A nanobody against a cyclin family protein from Nitrosopumilus

The surface covered by the nanobody comprised a loop, the start of the helix following it, and one face of a second helix in a cyclin family protein from Nitrosopumilus sp. All structures and binding effects described here were computed, and none was measured.

Target sequence: MDSSLLNYYGRLREGLALSDLTMNHAILIHEKVLNSKFRNGFDPFVLASSCVYIASRYRDTPRTLKQVSTIGGIPRKDIARCYRLLRKNSIEIGIVLPDSYNSDPDLKDWR

Starting nanobody: QVQLQESGGGLVQAGGSLRLSCAASGRTFSIGAMGWFRQAPGKEREFVAAVFWSSGATYNADSVKGRFTISRDNAKNTVSLQMNSLKPEDTAVYYCAAADSSIIFEEDFDYWGQGTQVTVSS

Predicted complex (target, then binder):
């Protein structure tokens, strides 16, 4: 992971007040994507924002797309699209995503 | 609406160099990626190179890695493709493309230029 991406993860950690557990989980998801056929398919900062979003949603105080977007400077639509593509391809990538439809108002415009 | 204008195409001898440029206009609301595709006669259009807007990361197709360099002028919404060590098989129409999304692994580009001809003679 290069220094630009490490600094970006640091920005997300500080701005969203994320635990080491959440950060380590986000980085693990990121590494799994980089070990898949999708390794070149995402802007690294968009992917980082999506990984942090995913990891935070396994916690008692999950972050919304709006919260991640505000801190990371990535439009919500780009984070949401990346999340949907990771969900669509989760088996091939080897990741398990939470049921975000029940707890994130930014994703509740369907069902 | 985004409009893309390519320039810099032409005829060049094998081993030579050429620099393509693409200027985007009307793009004020989206940040995603810009890139280059090419289509040789009788072949499908293929990816050449792209740059992501948020991170500045670049990607090249394996066939051009080490020979072509994509770069971006952040202030002007312009991308360039420096093409070195050109081969006859690089002969194609080169298209500038732009995507609303930062995701390109499915060639999900929304806007396309008219293309510029590059011909590499042996």
């Amino acid at each position: 992971m290069d220094s630009s991406l490490l600094n970006y993860y640091g920005r997300l950690r500080e701005g969203l007040a994320l635990s080491d557990l959440t950060m380590n989980h986000a980085i693990l998801i990121h590494e799994k994507v980089l070990n898949s056929k999708f390794r070149n398919g995402f802007d690294p900062f968009v992917l980082a924002s999506s990984c942090v979003y995913i990891a935070s949603r396994y916690r008692d105080t999950p972050r919304t797309l709006k919260q991640v977007s505000t801190i990371g400077g990535i439009p919500r639509k780009d984070i949401a699209r990346c999340y949907r593509l990771l969900r669509k391809n989760s088996i091939e990538i080897g990741i398990v995503l939470p049921d975000s439809y029940n707890s994130d108002p930014d994703l509740k415009d369907w069902r | 609406q985004v409009q893309l204008q390519e320039s810099g195409g032409g005829l060049v001898q094998a081993g030579g160099s050429l620099r393509l440029s693409c200027a985007a206009s009307g793009r004020t609301f989206s940040i995603g990626a810009m890139g280059w595709f090419r289509q040789a006669p009788g072949k499908e259009r293929e990816f050449v190179a792209a740059v992501f807007w948020s991170s500045g990361a670049t990607y090249n197709a394996d066939s051009v890695k080490g020979r072509f360099t994509i770069s971006r002028d952040n202030a002007k919404n312009t991308v360039s493709l420096q093409m070195n060590s050109l081969k006859p098989e690089d002969t194609a129409v080169y298209y500038c493309a732009a995507a609303d999304s930062s995701i390109i692994f499915e060639e999900d580009f929304d806007y396309w230029g008219q293309g510029t001809q590059v011909t590499v003679s042996s």

Residues were numbered sequentially along each chain, without an antibody numbering scheme. Every mutation was made in the nanobody, and each round was compared with the best design so far, the current lead, which was initially the starting sequence.

Round 1. Glycine was put in place of Ser102 and methionine in place of Phe109, both in CDR3. Ser102 had shared a backbone hydrogen bond with target Asp43 and rested against Asp43 and Val46, while Phe109 had no stable contact. The pair was predicted to be strongly beneficial and became the current lead. Gly102 kept the backbone bond, and Met109 made no lasting contact. Elsewhere, nanobody Phe47 and Tyr59 reached target Asn40 and Pro44, respectively, and nanobody Asp62 formed a salt bridge with target Arg39. The nanobody may have seated more closely, but this round could not apportion the credit.

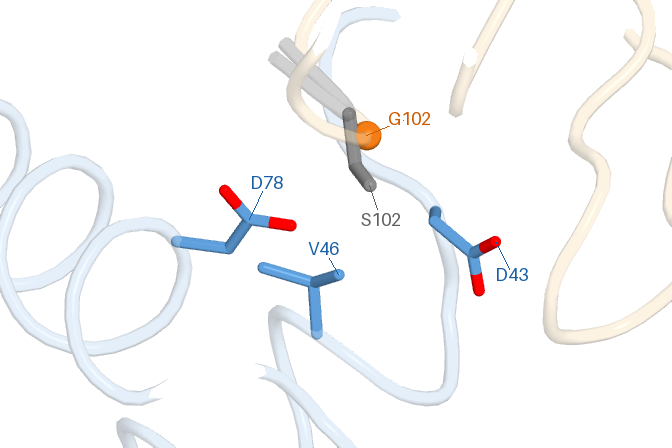
Glycine in place of Ser102 near target Asp43, Val46 and Asp78, with the old side chain gray, the new residue orange and target residues blue. The close-ups each come from a single predicted structure, whose polar contacts are dashed; the description keeps to bonds found in a majority of the models.

Round 2. Tyrosine was tried in place of CDR3 Asp108, which had a salt bridge and a backbone hydrogen bond to target Arg81 and touched Leu85. The mutation was predicted to be neutral and was not kept. Tyr108 retained the backbone bond and lay against both residues, while nanobody Phe47 lost target Asn40 and nanobody Ile103 lost target Cys82. Ring packing perhaps compensated for the missing charge pair.

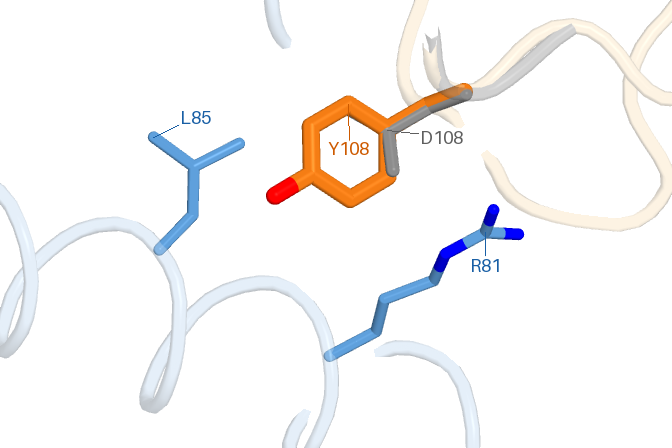
Tyrosine in place of Asp108, with target Arg81 and Leu85.

Round 3. Asparagine was put in place of CDR3 Ile103, which nestled among target Phe42, Arg81, Cys82 and Leu85. By the model, this variant was far less likely to bind, and it could not be placed reliably. A polar amide was probably a poor occupant of this largely hydrophobic pocket.

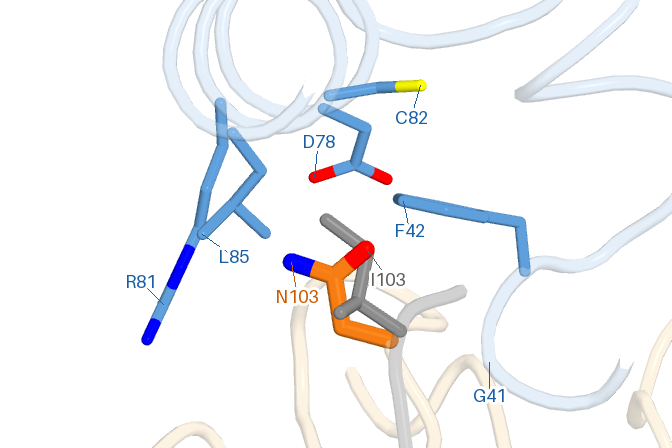
Asparagine in place of Ile103, laid onto the earlier design's pose, near target Phe42, Arg81, Cys82 and Leu85.

Round 4. Tyrosine was introduced in place of both Phe52 in CDR2 and Phe105 in CDR3. The former had contacted target Phe42 and Asp43, the latter Phe38, Gly41, Phe42 and Leu85. The double mutant underperformed badly in silico and gave no trustworthy complex. Either added hydroxyl could have been difficult to bury.

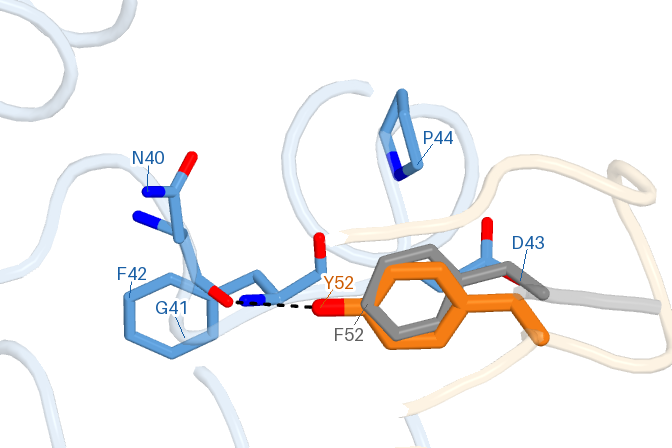
Tyrosine in place of Phe52, beside the target stretch from Asn40 to Pro44.

Round 5. Serine was restored in place of Gly102, whose contact was the backbone bond to target Asp43. The reversion was predicted to be strongly deleterious. Ser102 kept that bond, touched Asp43 and Val46 and hydrogen-bonded to target Asp78, but nanobody Ile103 lost target Cys82. Since Met109 was still present, glycine itself mattered, possibly because even a small side chain hindered the seating of neighboring Ile103.

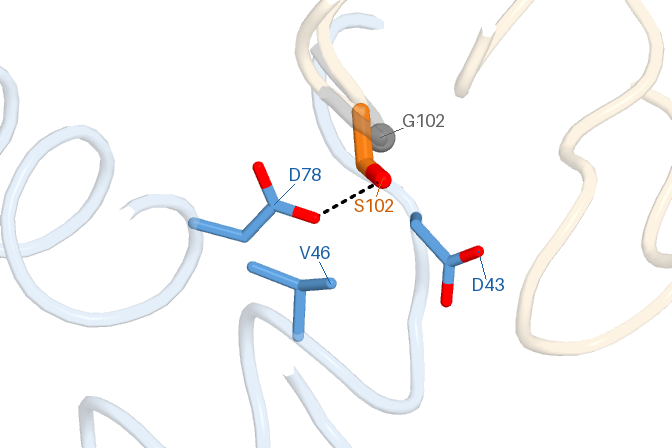
Serine in place of Gly102, with target Asp43, Val46 and Asp78.

Round 6. Tyrosine in place of Phe52, the ring against target Phe42 and Asp43, was next tested alone. Modelled binding became much less likely, with no dependable placement. This mutation was sufficient to explain round 4, leaving the effect of Tyr105 unknown. The site apparently could not accommodate the hydroxyl's bulk or polarity.

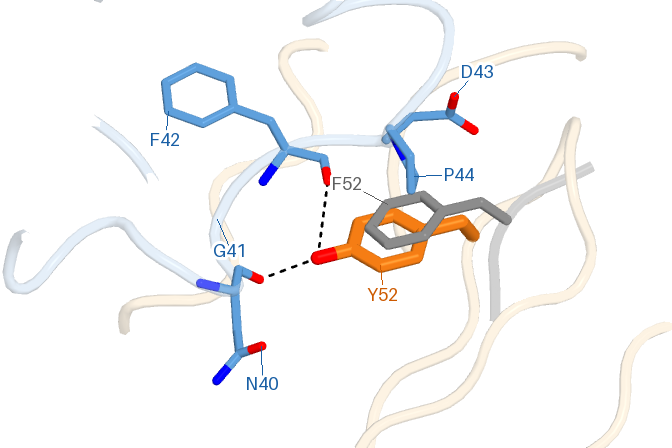
Tyrosine in place of Phe52, with target Phe42, Asp43 and neighboring residues.

Round 7. Leucine in place of Phe52 was combined with glycine in place of Ser55, also in CDR2. Phe52 had covered target Phe42 and Asp43, while Ser55 had hydrogen-bonded to Asp43 through both backbone and side chain and touched Pro44 and Phe45. In silico, the variant fell far below the current lead, and its position was uncertain. Loss of the flat ring, the hydroxyl or both could have been responsible.

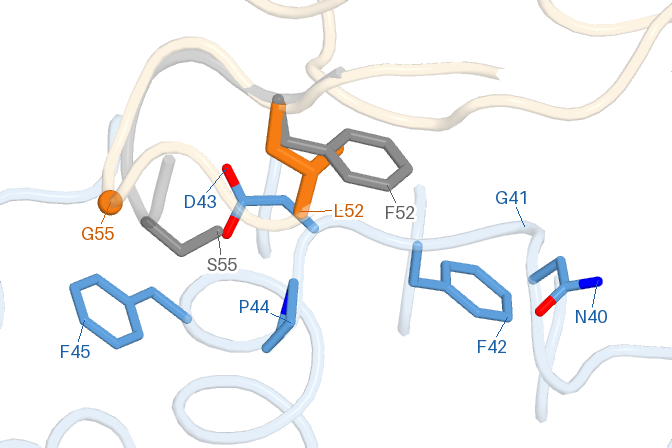
Leucine in place of Phe52 and glycine in place of Ser55, laid onto the earlier design's pose, along target Asn40 to Phe45.

Round 8. Glycine was put in place of Asp108, the nanobody's partner for target Arg81 and Leu85. The predicted effect was severely deleterious. Gly108 retained only the backbone bond to Arg81, although nanobody Ser101 now touched target Asp78. Unlike tyrosine, glycine offered nothing in exchange for the salt bridge, and it may also have loosened CDR3.

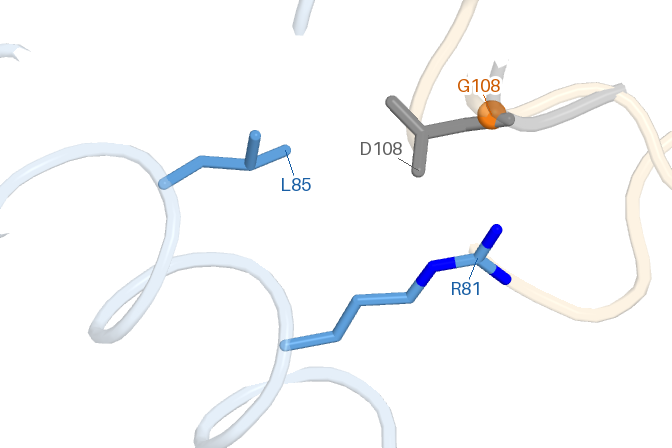
Glycine in place of Asp108, with target Arg81 and Leu85.

Round 9. Lysine in place of Phe52 was paired with tryptophan in place of Asp108. The old residues had engaged target Phe42 and Asp43, and target Arg81 and Leu85, respectively. This design was much less likely to bind, by the model, and had no convincing orientation. A charge against Phe42 was a plausible cause, but tryptophan's share could not be separated.

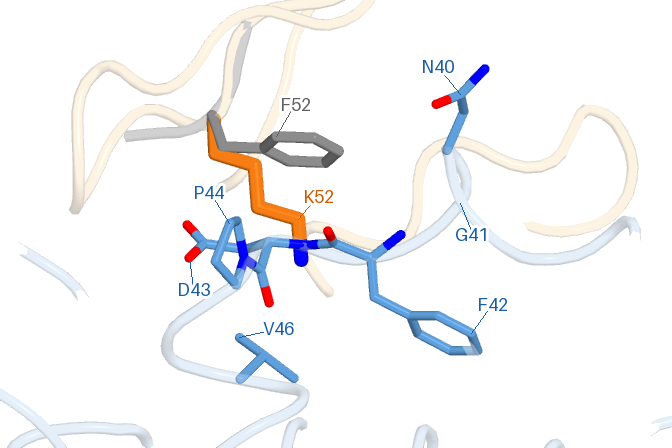
Lysine in place of Phe52, laid onto the earlier design's pose, near target Phe42, Asp43 and Val46.

Round 10. Phenylalanine was tried in place of Ser55, which bonded to target Asp43 beside Pro44 and Phe45. It underperformed by a wide margin in silico, and no reliable complex emerged. The ring could not replace the hydroxyl's hydrogen bond and probably crowded the start of the helix.

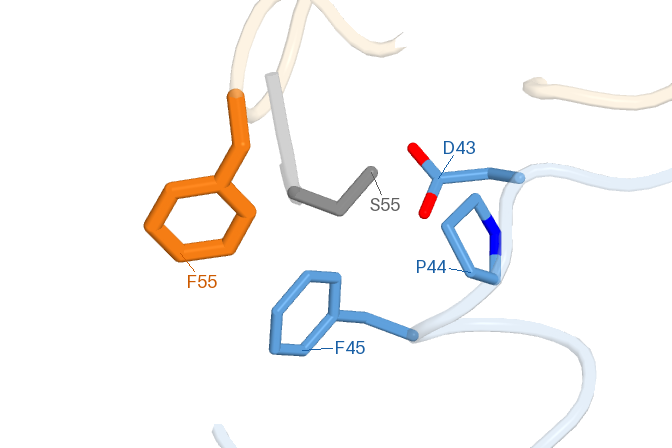
Phenylalanine in place of Ser55, with target Asp43, Pro44 and Phe45.

Round 11. Asparagine was put in place of CDR2 Tyr59, which touched target Asn40 and Pro44, and threonine in place of Gly102, the backbone partner of target Asp43. Together they were predicted to be highly deleterious. Asn59 touched Asn40 and bonded to the backbone of target Asn40 and Phe42. Thr102 met target Val46 but lost the bond to Asp43, as did the backbones of nanobody Ser54 and Ser55. CDR2 also shifted its packing on target Pro44 and Phe45. Threonine may have pushed the loops away from Asp43, although neither mutation was isolated.

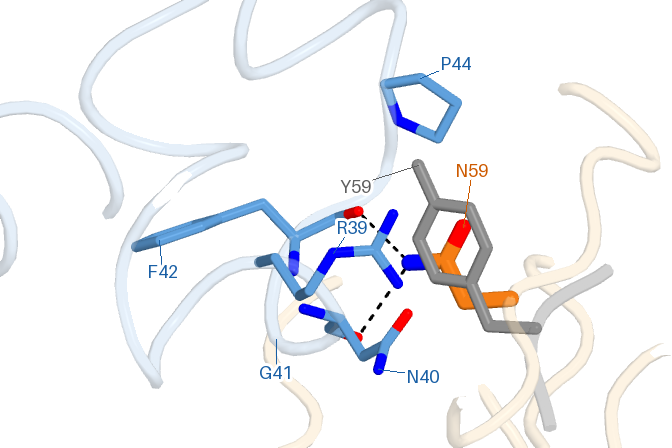
Asparagine in place of Tyr59, with target Arg39, Asn40, Gly41, Phe42 and Pro44.

Round 12. Phenylalanine was introduced in place of Gly102, whose backbone met that of target Asp43. The model rated binding far less likely and could not settle on an arrangement. Together with the serine result, this suggested that there was little room for any side chain.

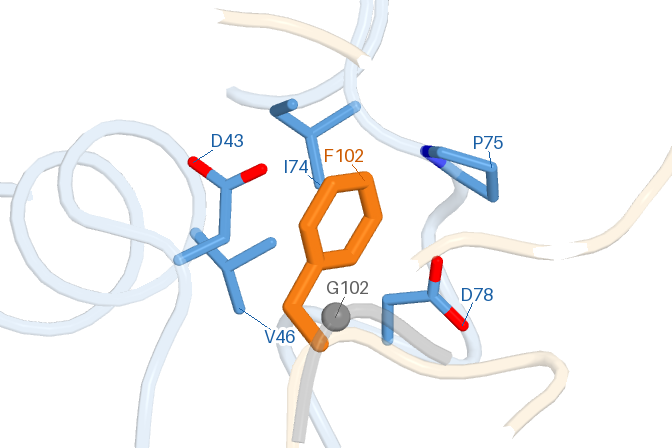
Phenylalanine in place of Gly102, laid onto the earlier design's pose, near target Asp43, Val46, Ile74 and Asp78.

Round 13. Arginine was put in place of Tyr59, which lay against target Asn40 and Pro44. The variant outperformed the current lead in silico and replaced it. Arg59 kept Asn40 but not Pro44, and nanobody Ser101 gained contact with target Asp78. These contacts did not clearly explain the gain, though a long side chain with a polar tip may have suited the loop's edge.

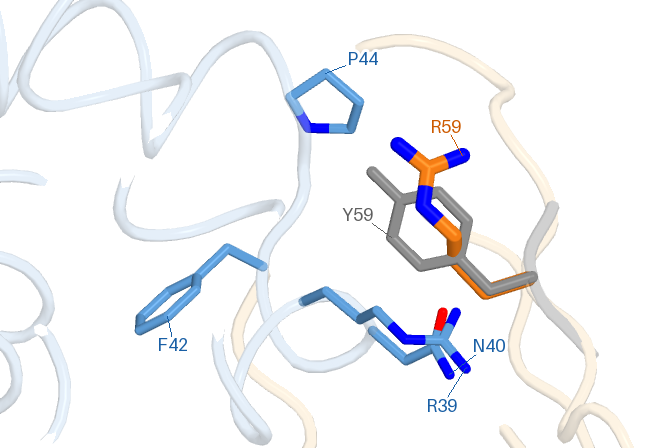
Arginine in place of Tyr59, with target Arg39, Asn40, Phe42 and Pro44.

Round 14. Methionine was tried in place of Arg59, the neighbor of target Asn40. The change was predicted to be strongly deleterious and left the nanobody without a credible placement. Length alone seemed insufficient, since arginine and tyrosine both had a hydrogen-bonding tip that methionine lacked.

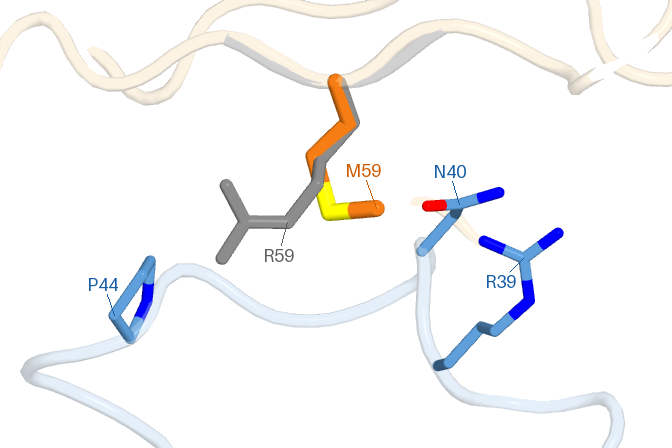
Methionine in place of Arg59, laid onto the earlier design's pose, with target Arg39, Asn40 and Pro44.

Round 15. Glycine in place of Ser55, which contacted target Asp43, Pro44 and Phe45, was tested alone. By the model, the chance of binding fell sharply. Gly55 only grazed Phe45, and the position's bonds to Asp43 were gone. Nanobody Ser101 lost target Asp78, although nanobody Asp108 registered a salt bridge with target Arg81. Serine probably supplied a useful hydroxyl in a suitably small side chain.

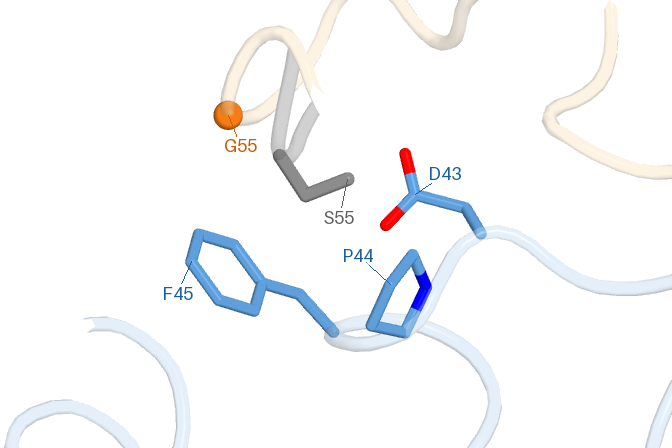
Glycine in place of Ser55, with target Asp43, Pro44 and Phe45.

Round 16. Arginine was put in place of CDR3 Ser101, which touched target Asp78 and hydrogen-bonded to Arg81. The mutation was predicted to be beneficial and was carried forward. Arg101 extended along target Lys77, Asp78 and Arg81 and bonded to the Lys77 backbone. Nanobody Gly102 gained a backbone bond to Asp78, and nanobody Asp108 paired with Arg81. The longer side chain probably helped by covering more of the helix.

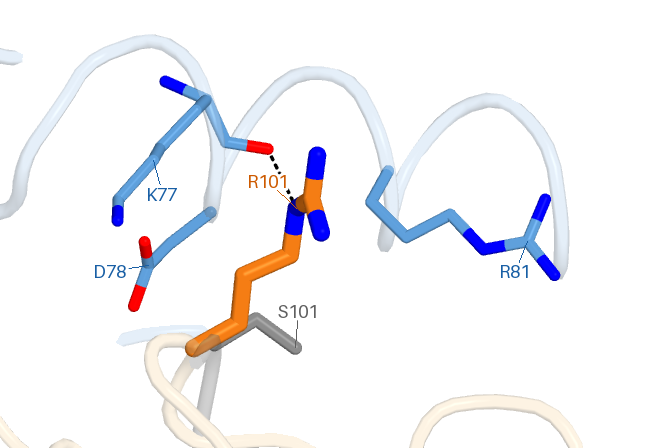
Arginine in place of Ser101, with target Lys77, Asp78 and Arg81.

The best design overall carried Arg59, Arg101, Gly102 and Met109. It far outperformed the starting nanobody in silico, and its interface was predicted with confidence.

Final nanobody: QVQLQESGGGLVQAGGSLRLSCAASGRTFSIGAMGWFRQAPGKEREFVAAVFWSSGATRNADSVKGRFTISRDNAKNTVSLQMNSLKPEDTAVYYCAAADRGIIFEEDMDYWGQGTQVTVSS

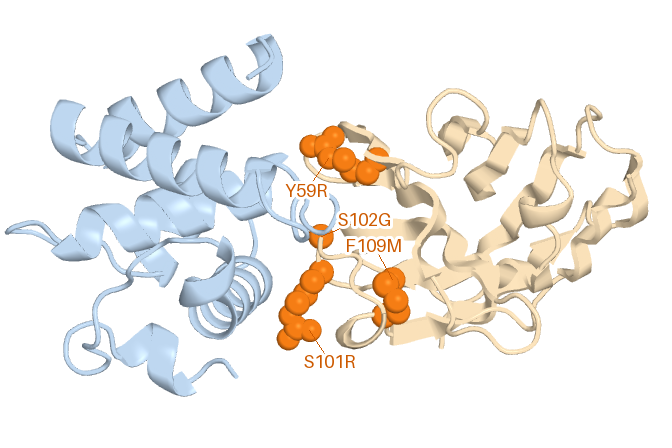
The final complex, with the target pale blue, the nanobody pale orange and side chains that differ from the start as orange spheres.

The predictions favored a binder with hydrophobic side chains around target Phe42 and close hydrogen bonding around target Asp43. In the nanobody, the hydrophobic cover came from Phe52, Ile103 and Phe105, although the last was never changed alone. Asp43 was held by Ser55 and the backbones of Ser54 and Gly102. At the margins, the model preferred arginine at position 59, beside target Asn40, and at 101, along the target helix from Lys77 to Arg81. Position 108 accepted either a charge partner or a tyrosine ring against target Arg81.

The changes to avoid, on these predictions, were polar groups at nanobody positions 52 and 103, a side chain at 102, added bulk or a missing hydroxyl at 55, methionine at 59 and glycine at 108.